# Designing a minibinder against a bacterial adenine methyltransferase

This site on a bacterial adenine methyltransferase mixes hydrophobic side chains with polar groups and exposed backbone. A binder has to shield the greasy parts from water without stranding polar atoms that need hydrogen-bond partners.

Target sequence: MYSSHTDCWATPQAFFDQLNGEFGFTLDVCATAENAKCSAFFSPEVDGLVQQWTGICWMNPPYGRSIGRWVQKAFESAMGNGATVVCLLPARTDTRWWHDYCMSAQEIRFVKGRLRFGGGENSAPFPSAIVVFRPNASTTGVLEISAINNNGGAK

Starting binder sequence: RSLLQVLKTLYELIENGDVPPETGAELFEKFRKQAEANGSSPEVEEELRRVKEKLDEVMRRMQ

Predicted starting complex, target first:
């Protein structure tokens, strides 16, 4: 067991619901039965990194040393497997995976403020972004950017 | 959609503090390079200048 609770940043439900209303997620690629946001999900036992990702995927990966592998898989699944993958990631421009993959995404939404993952003890010390990898559609060549409310827009 | 619209949005994100300043700088550089590669219009060149000035202003405040 490598991860502590600090690597497992459970998605705030209201924030997820906002995005789900827009995207209609069909697969949670990185979850447990307890925290899965979709009825279809990959658990640690099956390991989403070695699975085929299809449809409209939600990805909230562990924020440890393996995060880059998750981001790479999301990128490759969109480019080569037709998936749409919506990722919840720290907005960390000083990492190789941000430069190699996120800056090549179709859309980045900057989360206003700091998300409170899994309750107050897991409030992030970092800004968050939603990074959207879409199937290789030739109709757009410009990265779309925007801001998004961090608590699902309930105000 | 268009590079011009994205640059206008980047200006707003920087002005409103919705993007970390360092990230704003990286996005600016990406869009500037796209403008060079695609051939820029006077409108895009003006917006690049506006974004750069706003970014410099915000970065100076964060010192």
């Amino acid at each position: 067991m490598y991860s502590s609770h600090t690597d497992c940043w459970a998605t705030p439900q209201a924030f997820f619901d906002q995005l789900n209303g827009e995207f209609g997620f069909t697969l949670d690629v990185c979850a447990t039965a307890e925290n899965a946001k979709c009825s279809a999900f990959f658990s640690p036992e099956v390991d989403g990194l070695v699975q085929q990702w299809t449809g409209i995927c939600w990805m909230n990966p562990p924020y440890g040393r393996s995060i880059g592998r998750w981001v790479q898989k999301a990128f490759e699944s969109a480019m080569g497997n037709g998936a749409t993958v919506v990722c919840l990631l720290p907005a960390r421009t000083d990492t190789r995976w941000w430069h190699d993959y996120c800056m090549s995404a179709q859309e980045i939404r900057f989360v206003k403020g700091r998300l409170r993952f899994g309750g107050g003890e897991n409030s992030a010390p970092f800004p968050s972004a939603i990074v959207v990898f879409r199937p290789n559609a030739s109709t757009t060549g410009v990265l779309e950017i925007s801001a998004i409310n961090n608590n699902g827009g309930a105000k | 959609r268009s590079l011009l619209q994205v640059l206008k949005t980047l200006y707003e994100l920087i002005e409103n503090g919705d993007v970390p300043p360092e990230t704003g700088a990286e996005l600016f550089e990406k869009f500037r390079k796209q403008a060079e590669a695609n051939g820029s219009s006077p409108e895009v060149e003006e917006e690049l200048r506006r974004v750069k000035e706003k970014l410099d202003e915000v970065m100076r405040r964060m010192q």

The structures, and the effect of every substitution, are computed predictions rather than measurements.

The binder has 63 residues, so every residue numbered 90 or above belongs to the target. Initially, V6, T9, L10 and L13 of the binder's first helix gather around target I145. In the following loop, D18 meets K112 and A147, while V19 and P20 lie against F110. The second helix lays T23, E26, L27, K30 and F31 across a surface that includes W98, H99, M103, F110 and L143. Each step modifies the baseline, the best design so far, and its substitutions carry forward only if it ranks better.

1. L10R/E26K/K30N ranks far worse than the starting design. In the baseline, L10 rests on target I145, E26 hydrogen-bonds to H99, and K30 to the backbone of M103. The variant cannot be placed reliably. Putting a charged arginine against an isoleucine is plausibly costly, but any of these substitutions could be responsible.

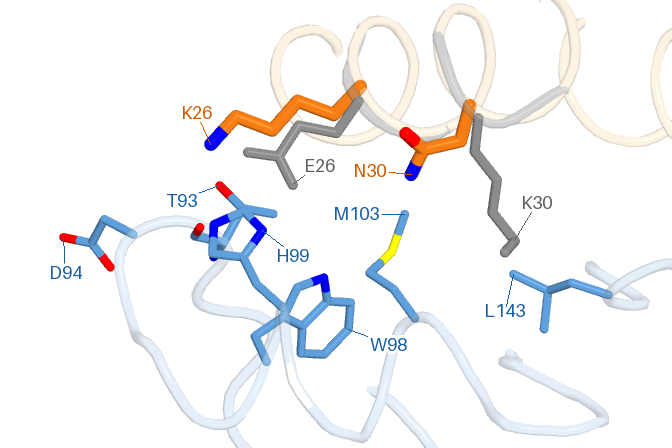
K30N and E26K, laid onto the earlier design's pose near target H99, M103 and L143, with old side chains gray, new ones orange and target residues blue. Dashes in these pictures mark polar contacts in a single prediction; the discussion ignores those that don't recur across predictions.

2. V6A/L13M/A37K is expected to hurt. Where valine sits against target V142 and I145, alanine only grazes them. M13 keeps leucine's contacts with F110, I145 and S146 but loses A147, and binder F31 leaves L143. Position 37 has no lasting contact in either form, so thinner hydrophobic coverage is a reasonable explanation.

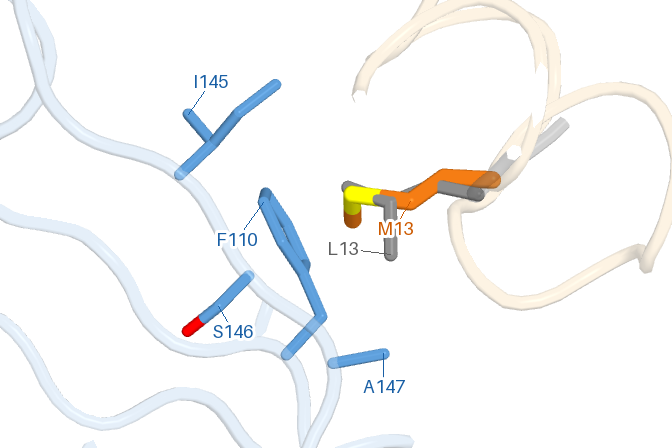
L13M beside target F110, I145, S146 and A147.

3. L13F is expected to give a much weaker binder. Leucine fits among target F110, I145, S146 and A147, whereas the phenylalanine variant has no dependable binding geometry. Both residues are hydrophobic, which suggests a problem of shape: a broad, rigid ring may not fit here.

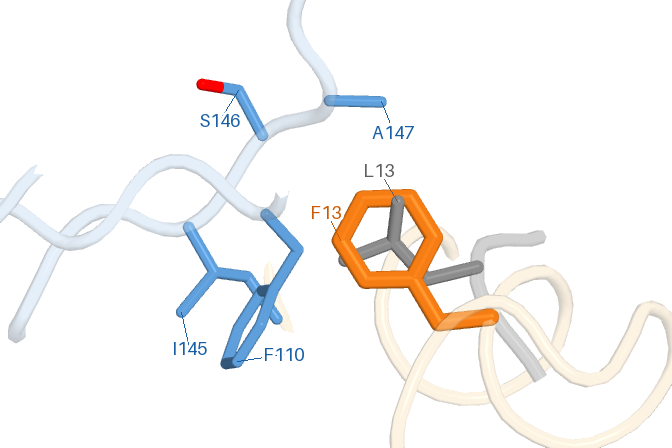
L13F with target F110, I145, S146 and A147.

4. With T23W/K30A/Q34N, the design ranks worse. Tryptophan retains threonine's contacts with target T93, W98 and F110, adds A91 and R92, and hydrogen-bonds to the R92 backbone. However, A30 gives up lysine's bond to the M103 backbone, positions 30 and 31 both lose L143, and N34 lacks even glutamine's faint contacts. Losses along this helix may outweigh the gains at its start.

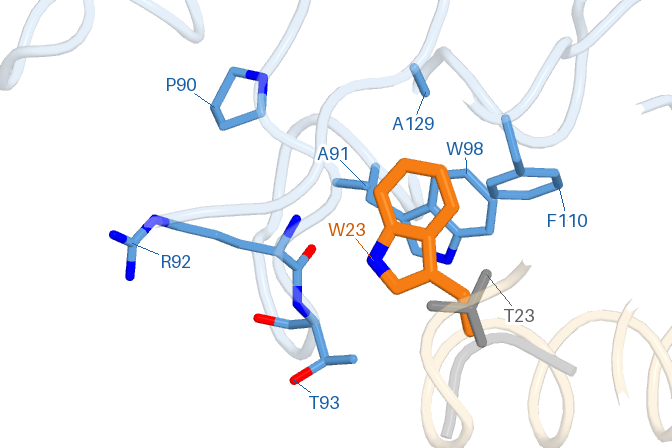
T23W among target A91, R92, T93, W98 and F110.

5. L13M/E26G is expected to be a weaker binder. M13 again loses target A147, and binder F31 loses L143. Glycine removes glutamate's hydrogen bond to H99 and most of its contact with M103. Glycine also tends to destabilize helices, which could add to the cost.

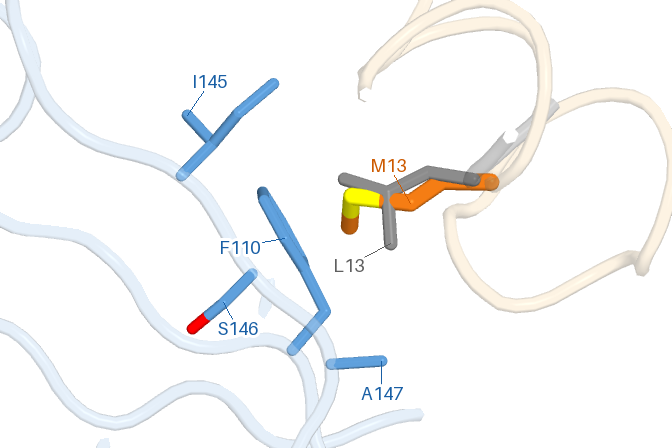
L13M near target F110 and I145 through A147.

6. L13M/F31Y/Q34R ranks far worse. M13 preserves leucine's partners. Y31 exchanges phenylalanine's packing against target L143 and I145 for contact with V142 and a hydrogen bond to the L143 backbone. R34 settles against V142, while binder D18 leaves K112. These mixed changes do not readily explain so large a drop.

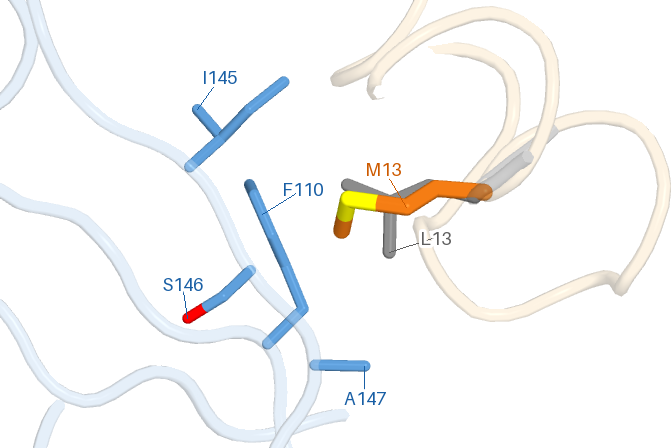
L13M and its target neighbors F110, I145, S146 and A147.

7. L10I is expected to hurt badly. Leucine contacts target I145, but with its isomer the complex has no trustworthy arrangement. Isoleucine branches closer to the backbone, which may disturb the helix or its packing. Matching size and hydrophobicity does not guarantee a harmless substitution.

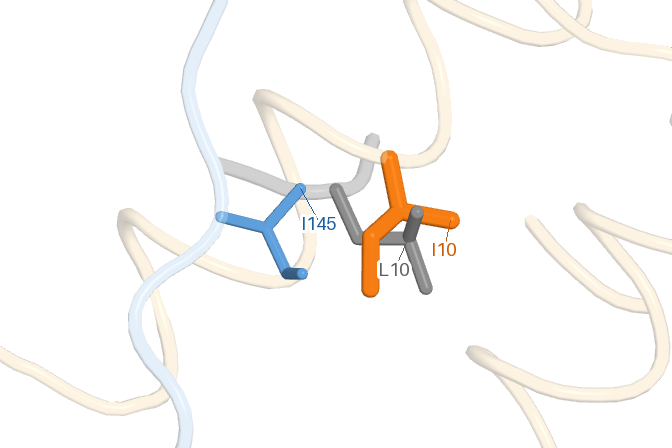
L10I next to target I145.

8. R1N/E22L/K30E is expected to be a far weaker binder. N1 gains contact with target E144, and L22 loses glutamate's glancing contact with T93. E30 still meets M103, but lacks lysine's backbone hydrogen bond and its reach to L143. A carboxylate cannot donate a hydrogen bond to a backbone carbonyl, making K30E a plausible, though unisolated, cause.

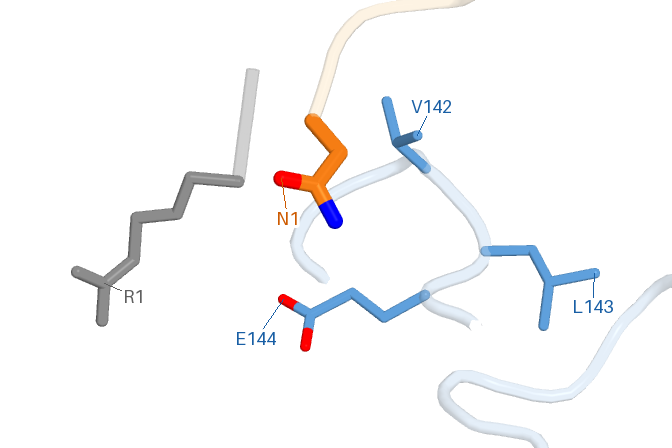
R1N beside target V142, L143 and E144.

9. E26Q ranks about the same, so the baseline stands. Glutamine keeps glutamate's hydrogen bond to target H99 and contact with M103, while adding a bond to W98 and contact with T93. New polar interactions may only repay the cost of removing water from those groups.

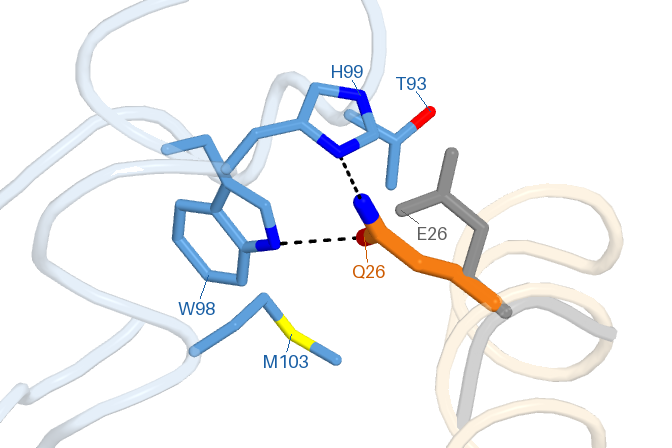
E26Q among target T93, W98, H99 and M103.

10. L13M/L27F/K30H is expected to make little difference and is not kept. F27 extends leucine's contacts with target M103, F110 and I145 to I108 and L143. H30 retains M103 without lysine's hydrogen bond or L143 contact, M13 loses A147, and binder F31 loses L143. Gains and losses may cancel.

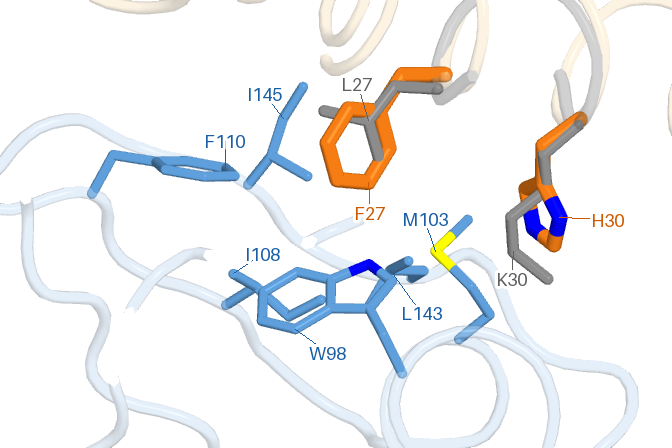
L27F and K30H with target M103, I108, F110, L143 and I145.

11. L13A ranks far worse. Leucine's contacts with target F110 and I145 through A147 disappear, and alanine makes no consistent replacement. Together with step 3, this suggests that position 13 needs enough length to reach the target without the bulk of a ring.

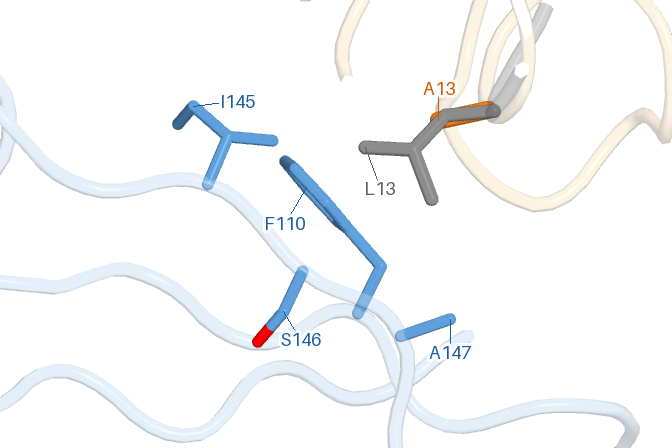
L13A shown with target F110, I145, S146 and A147.

12. F31Y is expected to help and becomes the baseline. Phenylalanine lies against target L143 and I145; tyrosine keeps I145 and hydrogen-bonds to the L143 backbone. Its hydroxyl probably satisfies an exposed backbone group while the ring still covers hydrophobic surface. The drop in step 6 therefore seems to come from the accompanying substitutions or from the combination.

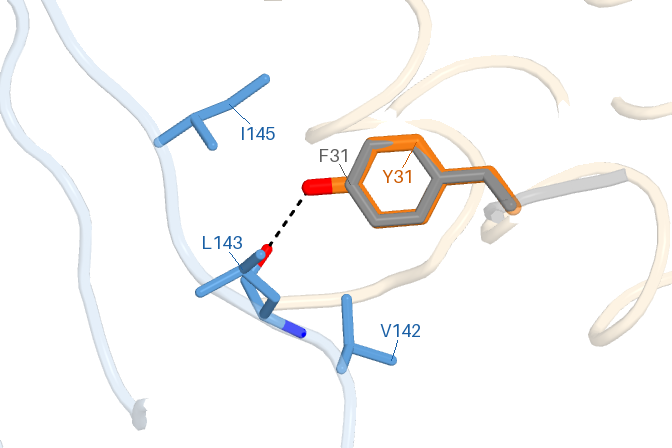
F31Y beside target V142, L143 and I145.

13. L13M/K30H/Q34F is expected to be a stronger binder, and all three join Y31 in the baseline. F34 replaces the hydrogen bond that Q34 makes to target G141's backbone in the Y31 design with packing against G141 and V142. H30 rests on M103 instead of bonding to its backbone, and Y31 gains packing with L143. M13 loses A147, and the binder's loop loses A91, F110 and K112. Added hydrophobic coverage around F34 may drive the gain, but no substitution is isolated.

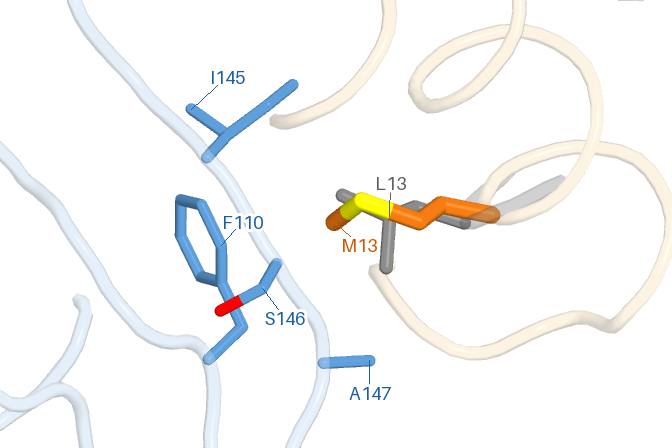
L13M alongside target F110, I145, S146 and A147.

14. L3V/D18S/E26Q ranks worse than this new baseline. The shorter V3 and S18 only brush target V142 and A147, which their predecessors contact firmly, and binder Y31 loses I145. Where E26 now simply lies against H99, Q26 hydrogen-bonds to T93, W98 and H99. Those bonds apparently do not compensate for looser packing.

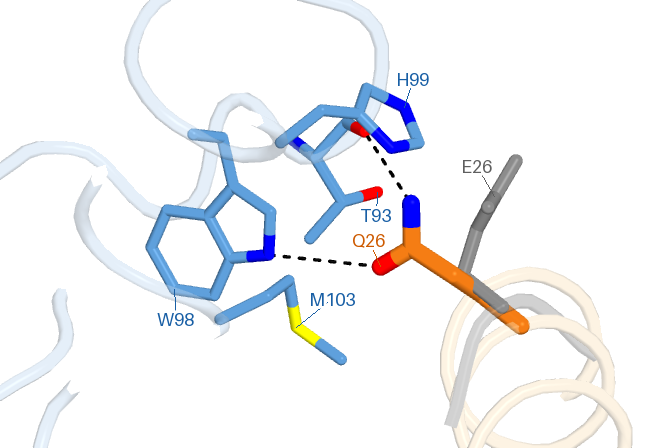
E26Q near target T93, W98, H99 and M103.

15. H30I is expected to hurt greatly. Isoleucine contacts target M103 just as histidine does, and binder P20 regains F110, but V6 and Y31 lose I145 and F34 loses G141. Replacing a flat, polar ring with a branched hydrocarbon may shift how the whole binder sits.

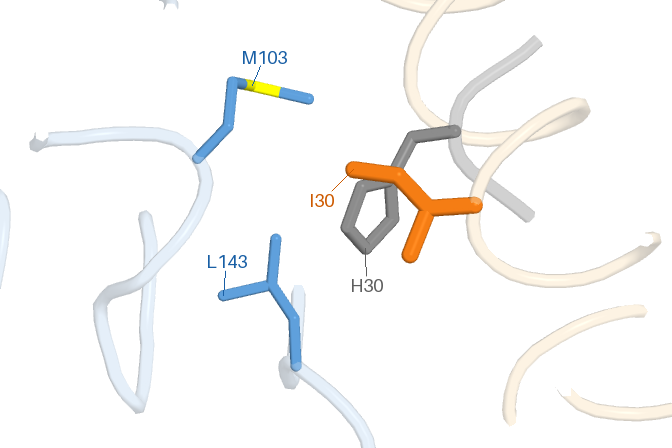
H30I beside target M103 and L143.

16. H30S ranks far worse. Serine scarcely reaches target M103, histidine's partner, and binder Y31 again loses I145, although E26 picks up M103. Read with step 15, this suggests that neither polarity nor bulk alone suffices at position 30.

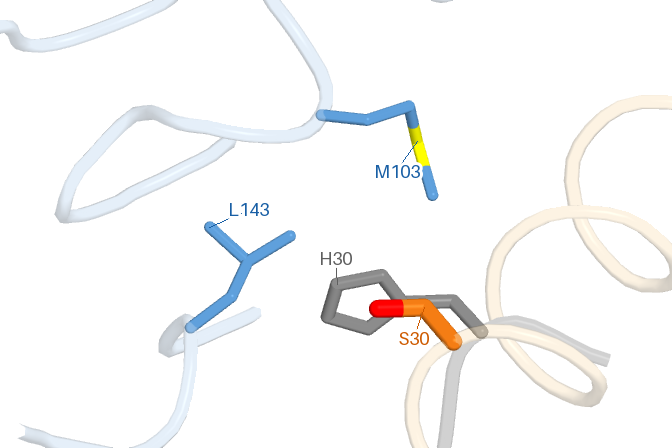
H30S with target M103 and L143.

17. V6A/N38Y is expected to give a weaker binder. Y38 reaches target T140, where asparagine has no stable contact, but A6 only skims V142 and I145. As in step 2, trimming valine accompanies a decline, which points to its packing being useful, although neither step tests it alone.

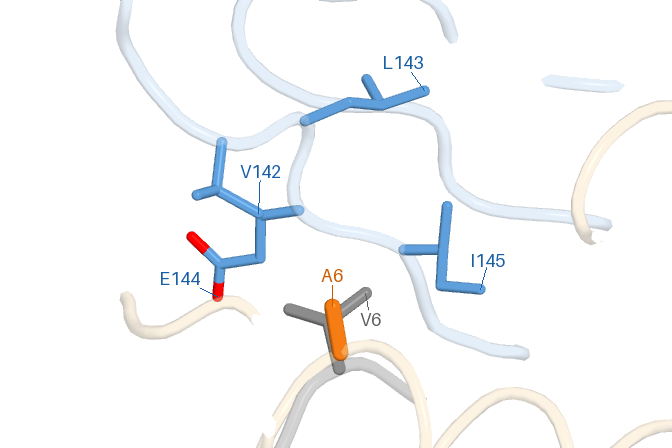
V6A alongside target V142, L143, E144 and I145.

18. T23A/E26L ranks better, and both substitutions carry forward. A23 gives up threonine's hydrogen bond and contact with target T93 but keeps F110. L26 retains H99 and adds M103. Elsewhere, binder P20 meets F110 and P127, and R1 bonds to the I145 backbone. Leucine is cheaper to bury than glutamate, and alanine may let the loop approach more closely, but their contributions cannot be separated.

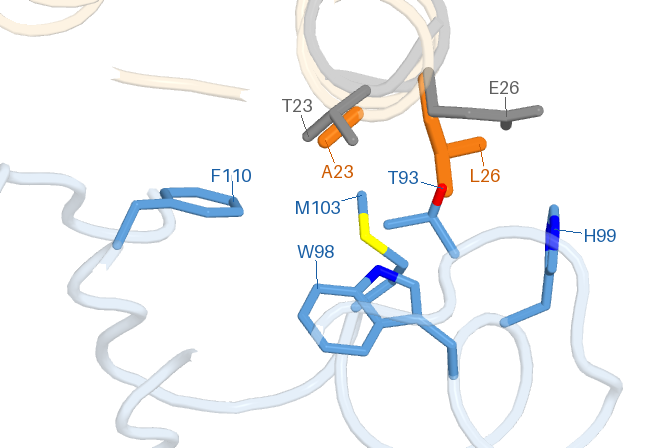
E26L and T23A among target T93, W98, H99, M103 and F110.

19. R1Y/A23L is expected to be a much weaker binder. Y1 still touches target E144 but loses arginine's salt bridge to it and the hydrogen bonds to E144 and I145. L23 adds T93 and W98, while binder M13 loses A147, a contact present in this baseline, P20 loses F110, and L27 loses I145. Lost charge pairing, crowding at position 23, or both could be responsible.

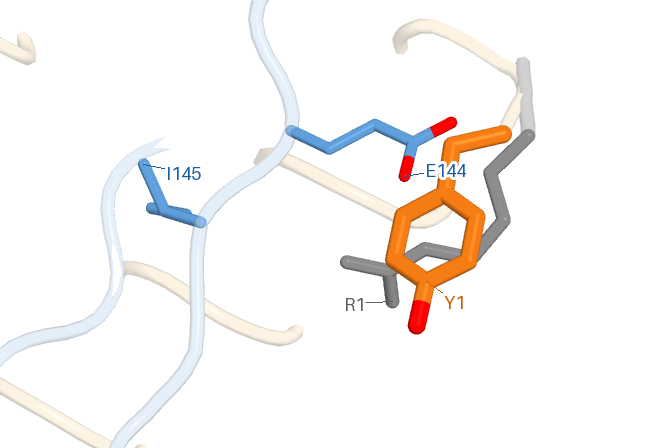
R1Y next to target E144 and I145.

The best design comes from step 18. It carries L13M/T23A/E26L/K30H/F31Y/Q34F and ranks far better than the start, with a confidently predicted interface.

Final binder sequence: RSLLQVLKTLYEMIENGDVPPEAGALLFEHYRKFAEANGSSPEVEEELRRVKEKLDEVMRRMQ

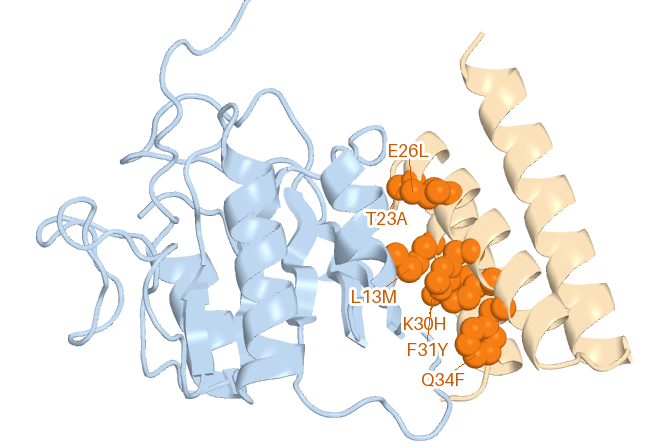
The final complex, with the target pale blue, the binder pale orange and side chains that differ from the start as orange spheres.

For this target, the predictions favor a closely fitted hydrophobic face over F110 and I145, supplied by binder V6, T9, L10, M13, V19, P20 and L27. Position 10 prefers leucine to isoleucine. Position 13 accepts leucine or methionine, whereas alanine and phenylalanine are strongly disfavored. Valine appears preferable to alanine at position 6.

Around that center, the predictions favor tyrosine at 31, bonding to the target's L143 backbone, and histidine at 30, against M103. Lysine also serves at 30, but isoleucine and serine are best avoided. Combined substitutions give more tentative support to a small residue at 23, leucine at 26 over H99 and M103, phenylalanine at 34 over G141 and V142, and arginine at 1 paired with E144. Designs that gain hydrogen bonds or outlying contacts while loosening the packing along the target's V142 to A147 segment generally rank worse.